The target was an NTF2-related export protein-like sequence from the gall midge tribe Cecidomyiini, possibly a single domain of a larger protein. Its binding site spanned strands, a helix and neighboring loops.

Target sequence: MSAELRFELTESTKTAEEFIQLYYQSVDHKRHQISRLYMDNAIAAWNGNGINGKENIQEFFQGLPATEHTASVCDVQPIIDEATSNQKTLLILVSGSLRVLNNPLKQFQQTFVISAQDDKWKIVRDCFRIQDSLCPQFKRTAHFK

Starting minibinder, 63 residues: MKVSYQFLKAFLTQFLYFYYPRLPKKLKKKFKYFFRKPKDFSEEEKKKVYEFFKKIIKELEKN

In silico complex, binder last:
């Protein structure tokens, strides 16, 4: 049991690391192909904004300014078969840094749920968040100055 | 390209994080208007807003 679980976690970690390397290379350098990494009905959340479907996700990424992602931490958990209807599924948590054009570097966190389909890993759910100590607020209650 | 409500909102959110502080006051007011109400816009209006702020990014990146 323990040796078998350790082997599955090692294989899952290798899969996750290979996937996120491909993902960020695609986002940063091959955006016209990014939809290939998503299931048809995938849902991405980008800083709280939902984007439904791989075509819309593709269009979103192609409209963004140039990015450079650096993944620093990658955590992976296999999701048990009971929860996934017999599809191999991984939960991947990434922390790293993001540069958008000439702006200062920002920290990000990204969560992926990927599933195997036809010997390919594809994203089912994607959640991306810029981790900044101050999110810009432009609507607030006035305090007398 | 086709600009859905969700796409435009996600784009404007990125703009808020990276470019909004660099805007002059008049453009900040314009951005707040579009950021608050993108669901109310027609398809053509959403496309125009997207292209407008893309042009502003290009202007900000020239310097």

The binder began with its first helix across target W46, N49, F60, L64, V100 and I130. Each trial mutated the best design so far, called the template. All structures and outcomes here were computed, with each interface scored from a prediction and none tested in the lab.

Trial 1 changed Q to G at position 6, in the first helix, where the glutamine grazed target G50, I51 and N52. The modelled interface improved, and G6 entered the template. The binder shifted, bringing its F18 against target P65 and its Y50 into a hydrogen bond with target E59. Removing the side chain probably let the helix settle more comfortably beside the target strand.

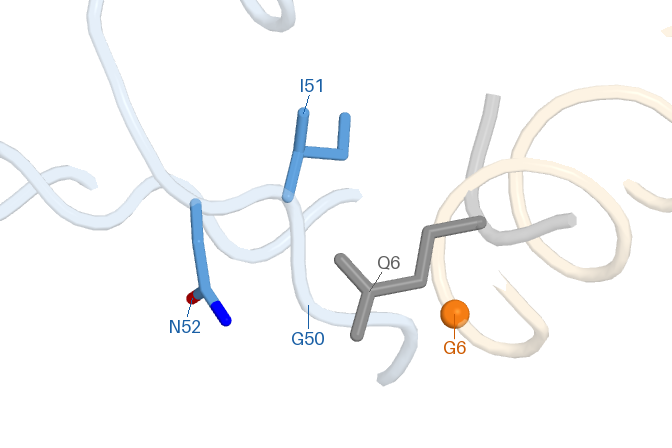
Q to G at position 6 near target G50, I51 and N52, with the old side chain gray, the new residue orange and the target blue. These views use one predicted model apiece and draw its polar contacts as dashes; the text follows the consensus of the predictions, so the two can differ.

Trial 2 combined L to K at position 16 with K to E at position 32, in the second helix. Both original residues rested on target F138. The prediction was essentially unchanged, so the template stayed. Both new residues met target F144 instead, suggesting an adaptable edge of the interface.

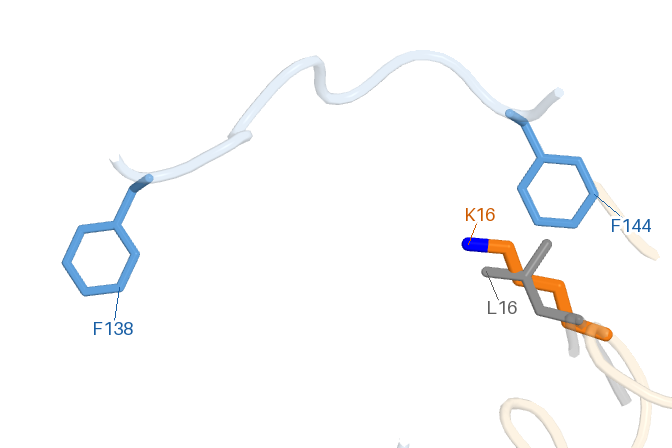
L to K at position 16, with target F138 and F144.

Trial 3 made three mutations: F to L at position 11, Q to H at position 14 and F to Y at position 18. Binder F11 brushed target F60, Q14 lay on target W46 and L64, and F18 met target W46, P65 and V100. The variant was far inferior by the score and could not be placed reliably. A hydroxyl at 18 may have suited those nonpolar neighbors poorly, though no mutation was isolated.

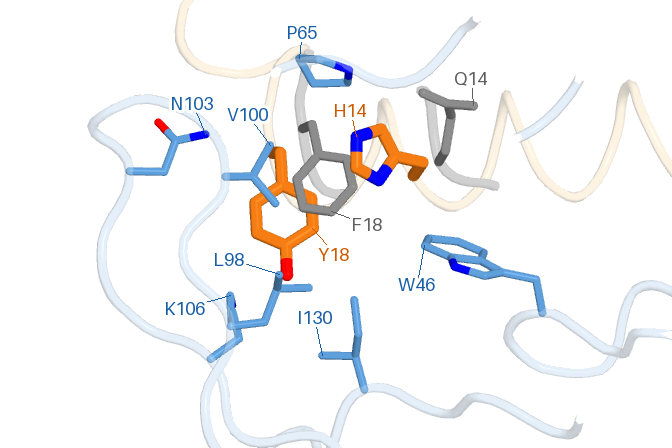
F to Y at position 18 and Q to H at position 14, near target W46, P65 and V100.

Trial 4 paired A to Y at position 10 with F to D at position 18. The alanine sat against target N49, I51 and F60, and the phenylalanine against W46, P65 and V100. The pair came out far behind in the prediction, with no dependable pose. Crowding at 10 and a buried charge at 18 were both plausible causes.

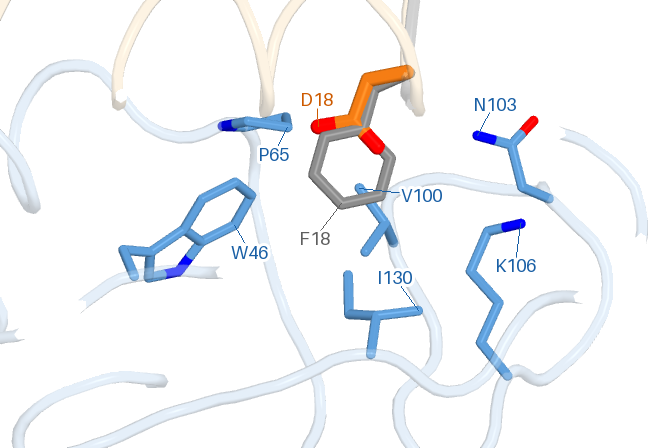
F to D at position 18, overlaid on the template's pose near target W46, P65 and V100.

Trial 5 changed Q to D at position 14, which touched target W46 and L64, and R to K at position 36, which skimmed target F138. This was computed to be unfavorable, and the binder's placement became uncertain. Aspartate beside hydrophobic residues seemed the likelier cost, since charged groups give up water reluctantly.

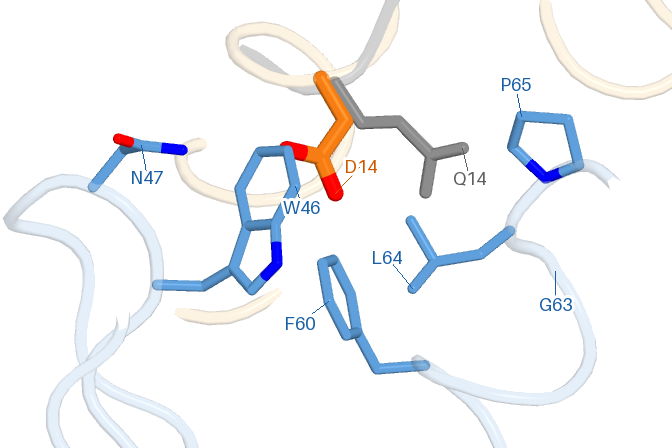
Q to D at position 14, overlaid on the template's pose near target W46, F60 and L64.

Trial 6 introduced F to Q at position 18, R to E at position 36 and, in the third helix, K to R at position 54. Binder F18 lay on target W46, P65 and V100, while the other two only grazed target F138 and E59, respectively. The modelled interface deteriorated sharply, leaving no trustworthy contacts. Losing the ring at 18 may have mattered most.

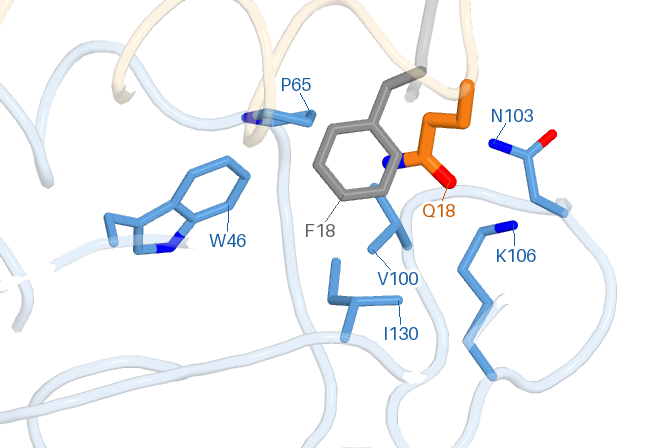
F to Q at position 18, superimposed on the template's pose beside target W46, P65 and V100.

Trial 7 changed F to N at position 34, a second-helix residue with no consistent target contact. It was far inferior by the score, and the pose was unresolved. Interface contacts did not explain this; the phenylalanine may have supported the binder's own fold.

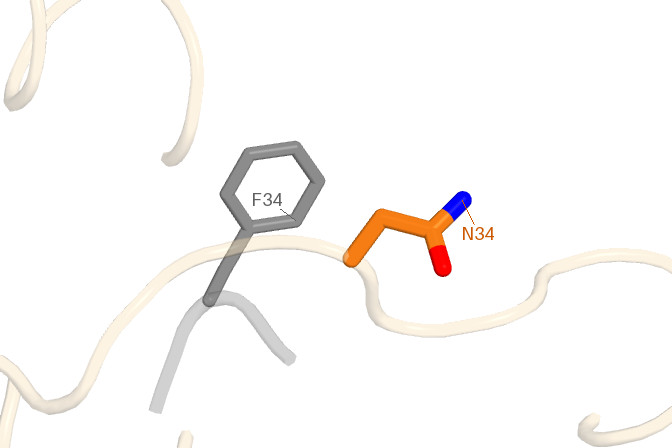
F to N at position 34, overlaid on the template's pose, with no target residue close enough to draw.

Trial 8 changed A to R at position 10, where the methyl group faced target N49, I51 and F60. The mutation was expected to reduce affinity greatly, and no clear binding mode emerged. A long, charged side chain probably could not fit the space alanine occupied.

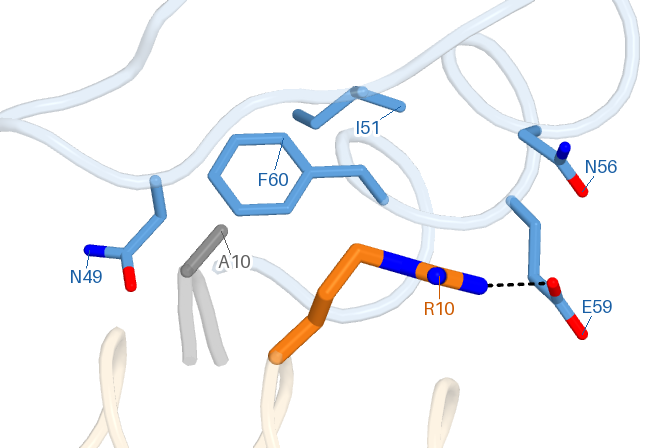
A to R at position 10, with target N49, I51, E59 and F60.

Trial 9 combined G to K at position 6, which lightly touched target N49 and G50, with Y to F at position 19, which leaned on target P65. The variant fell far behind in the prediction and lacked a reliable pose. Renewed bulk at 6 or the missing hydroxyl at 19 could have been responsible.

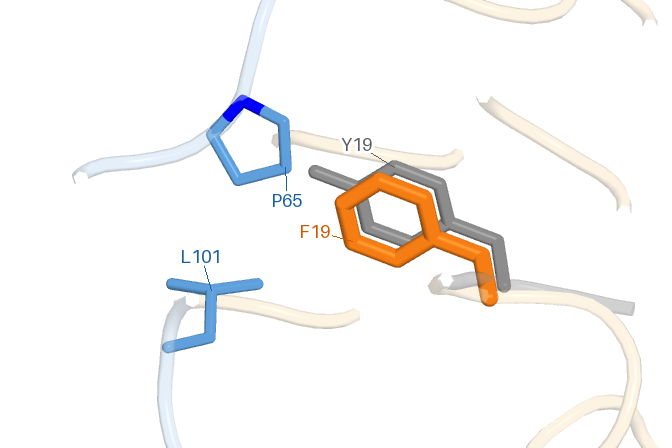
Y to F at position 19, with target P65 and L101.

Trial 10 changed F to M at position 18, against target W46, P65 and V100, and F to P at position 35, against target F138. The result was computed to be unfavorable, with the binder's position in doubt. Flexible methionine may have replaced the flat ring poorly, or proline may have disturbed the second helix.

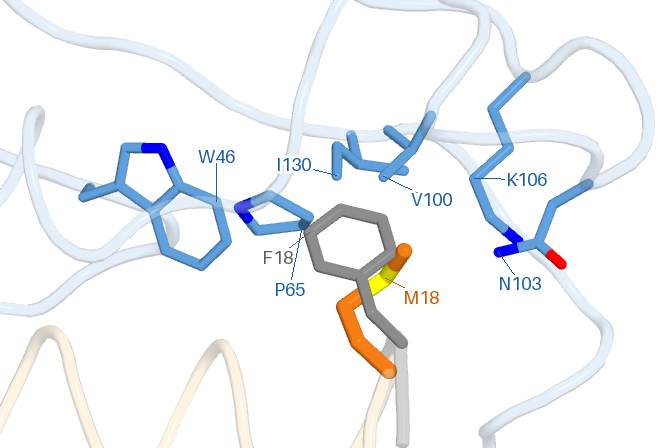
F to M at position 18, overlaid on the template's pose near target W46, P65 and V100.

Trial 11 brought Q to V at position 14, Y to R at position 17 and F to Q at position 35. On the target, the glutamine had touched W46 and L64, the tyrosine W46, N47 and I130, and the phenylalanine F138. The variant was far superior by the score, and all three mutations joined the template.

Binder V14 kept the same neighbors with a nonpolar side chain. R17 lay against target I130, formed a salt bridge with D132 and made a backbone hydrogen bond to K106, while binder Q35 had no lasting contact. The pose shifted, moving binder F18 from target W46 and P65 to L98 and N103. A better hydrophobic match and the new polar contacts may both have contributed.

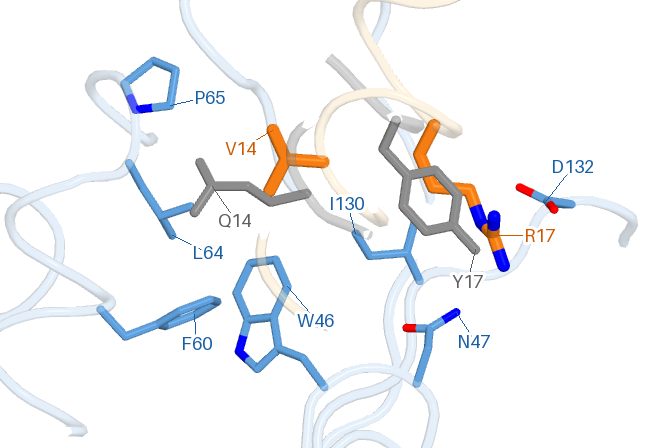
Y to R at position 17 and Q to V at position 14, with target W46, L64, I130 and D132.

Trial 12 changed V to F at position 14, beside target W46 and L64, and R to F at position 17, which engaged target K106, I130 and D132. The pair was expected to enhance affinity and was carried forward. Binder F14 reached target P65 and V100 as well as W46 and L64, and F17 covered target W46, N47 and I130. Broader packing around the tryptophan apparently outweighed the lost salt bridge, though neither ring could be credited alone.

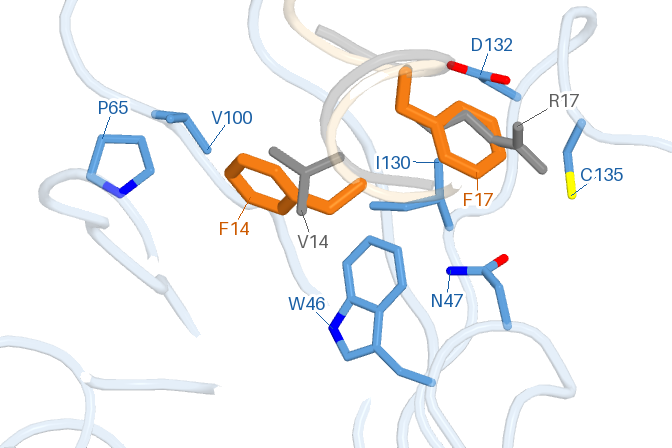
R to F at position 17 and V to F at position 14, with target W46, P65, V100 and I130.

Trial 13 tried A to V at position 10, F to Y at position 17 and Y to N at position 19. The alanine touched target I51 and F60, and the phenylalanine W46, N47 and I130. The tyrosine rested on target P65 and hydrogen-bonded to N103. The modelled interface deteriorated severely, with no credible placement. Branching at 10, a hydroxyl at 17 or shorter reach at 19 might each have hurt.

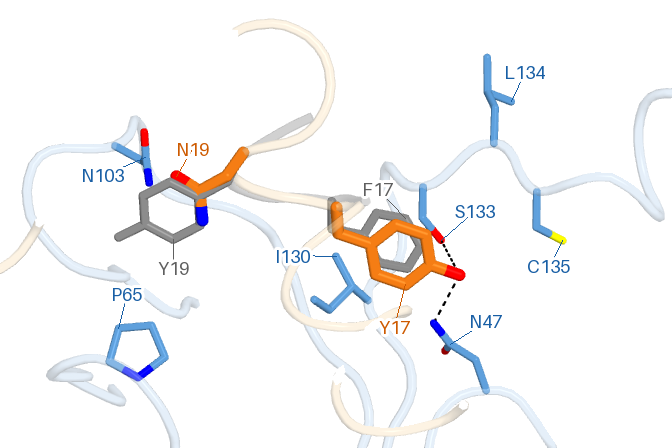
F to Y at position 17 and Y to N at position 19, with target N47, P65, N103 and I130.

Trial 14 combined A to Q at position 10, facing target I51 and F60, with two third-helix mutations: I to V at position 57 and E to F at position 61. Those residues had touched target P65 and L101, respectively. The set was computed to be strongly unfavorable, and its contacts were uncertain. Crowding at 10 again offered a possible explanation.

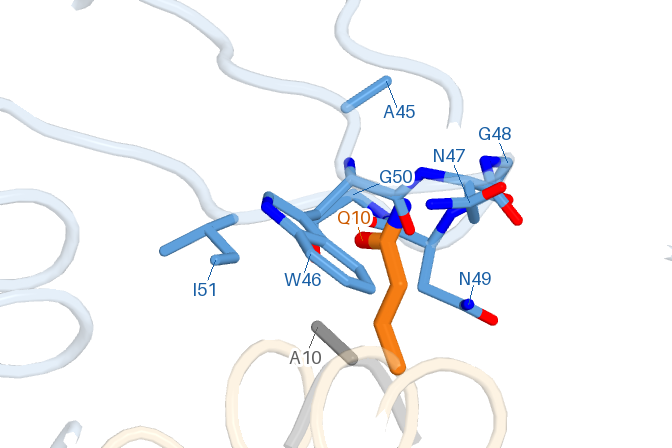
A to Q at position 10, superimposed on the template's pose near target W46, N49 and I51.

Trial 15 changed M to H at position 1, in the terminal loop resting on target E59. The result was about level by the score, and the template kept methionine. Histidine made the same contact, suggesting little preference between the two.

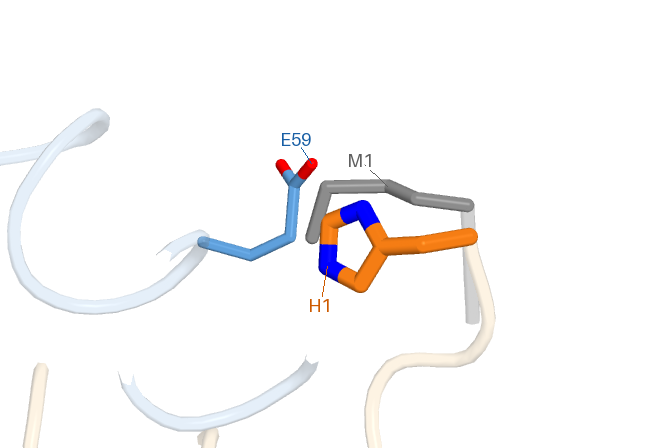
M to H at position 1, with target E59.

Trial 16 changed G to Q at position 6, F to K at position 7 and F to M at position 14. Binder G6 grazed target N49 and G50, F7 lay on target E59 and F60, and F14 spanned target W46, L64, P65 and V100. The variant came out far behind in the prediction. K7 gained a salt bridge to target E59 but lost F60, M14 missed target V100, and binder A10 left target I51. The new charge pair apparently could not make up for the lost hydrophobic packing.

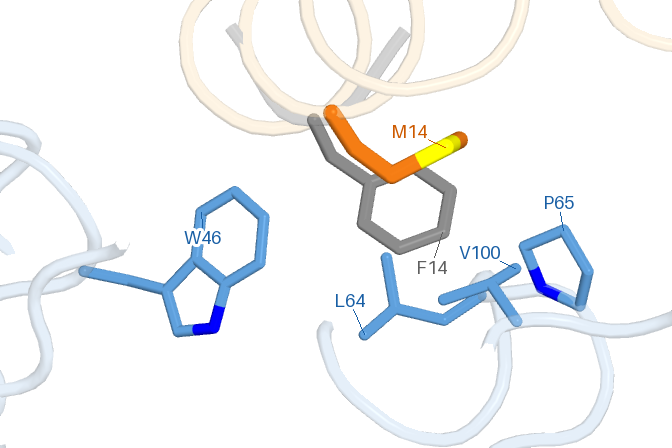
F to M at position 14, with target W46, L64, P65 and V100.

Trial 17 introduced A to S at position 10, F to W at position 14 and I to V at position 57. The alanine met target I51 and F60, the phenylalanine W46, L64, P65 and V100, and the isoleucine P65. These mutations were expected to reduce affinity substantially, and the pose was unreliable. Serine may have been too polar or tryptophan too large, and trimming position 57 could also have contributed.

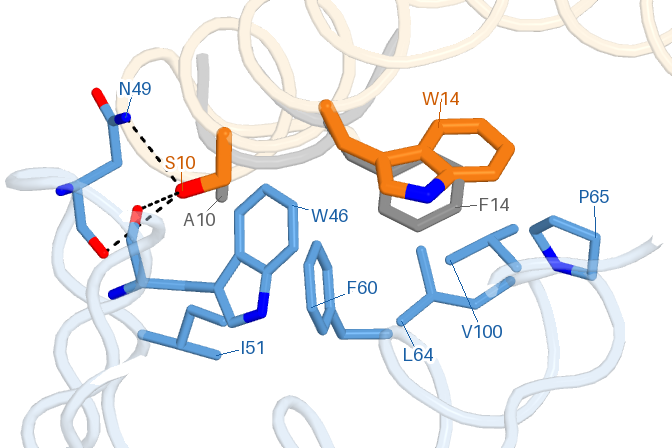
F to W at position 14 and A to S at position 10, with target W46, I51, F60 and L64.

Trial 18 paired K to P at position 9, which lay against target N49, with R to M at position 22, which hydrogen-bonded to target N103. The pair was far inferior by the score and gave no convincing arrangement. Proline may have distorted the main binding helix, and methionine lacked arginine's side-chain hydrogen bond donors.

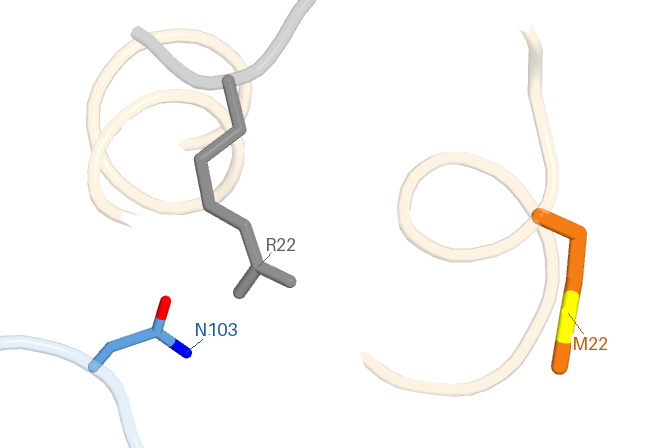
R to M at position 22, overlaid on the template's pose beside target N103.

The best design came from trial 12 and differed from the start by G6, F14, F17 and Q35. It finished far ahead of the starting binder in the prediction, with a confidently modelled interface.

Final sequence: MKVSYGFLKAFLTFFLFFYYPRLPKKLKKKFKYFQRKPKDFSEEEKKKVYEFFKKIIKELEKN

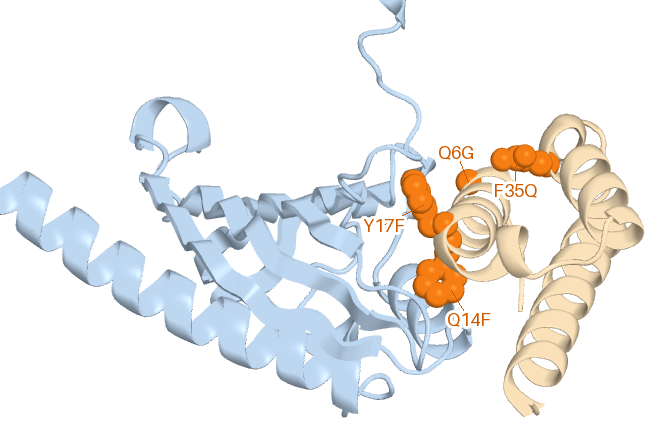
The final complex, with the target pale blue, the binder pale orange and side chains that differ from the start as orange spheres.

For this target, the predictions favored a helix presenting a broad hydrophobic face. Binder F14 and F17 flanked target W46, F18 covered target L98 and V100, and F7 and F11 met target F60 and L64. Small residues suited the stretch beside target N49 to I51, with glycine preferred at binder position 6 and alanine at 10. Hydrogen bonds bordered this face, from binder T13 to target N49 and from Y19 and R22 to target N103, while binder I57 and E61 added third-helix contacts.

The clearest things to avoid, each computed in isolation, were arginine at 10 and asparagine in place of the possibly structural F34. Combined mutations also argued, less directly, against any other replacement tried at 10 or 18, polar or oversized residues at 14, lysine at 7 and proline within the helices.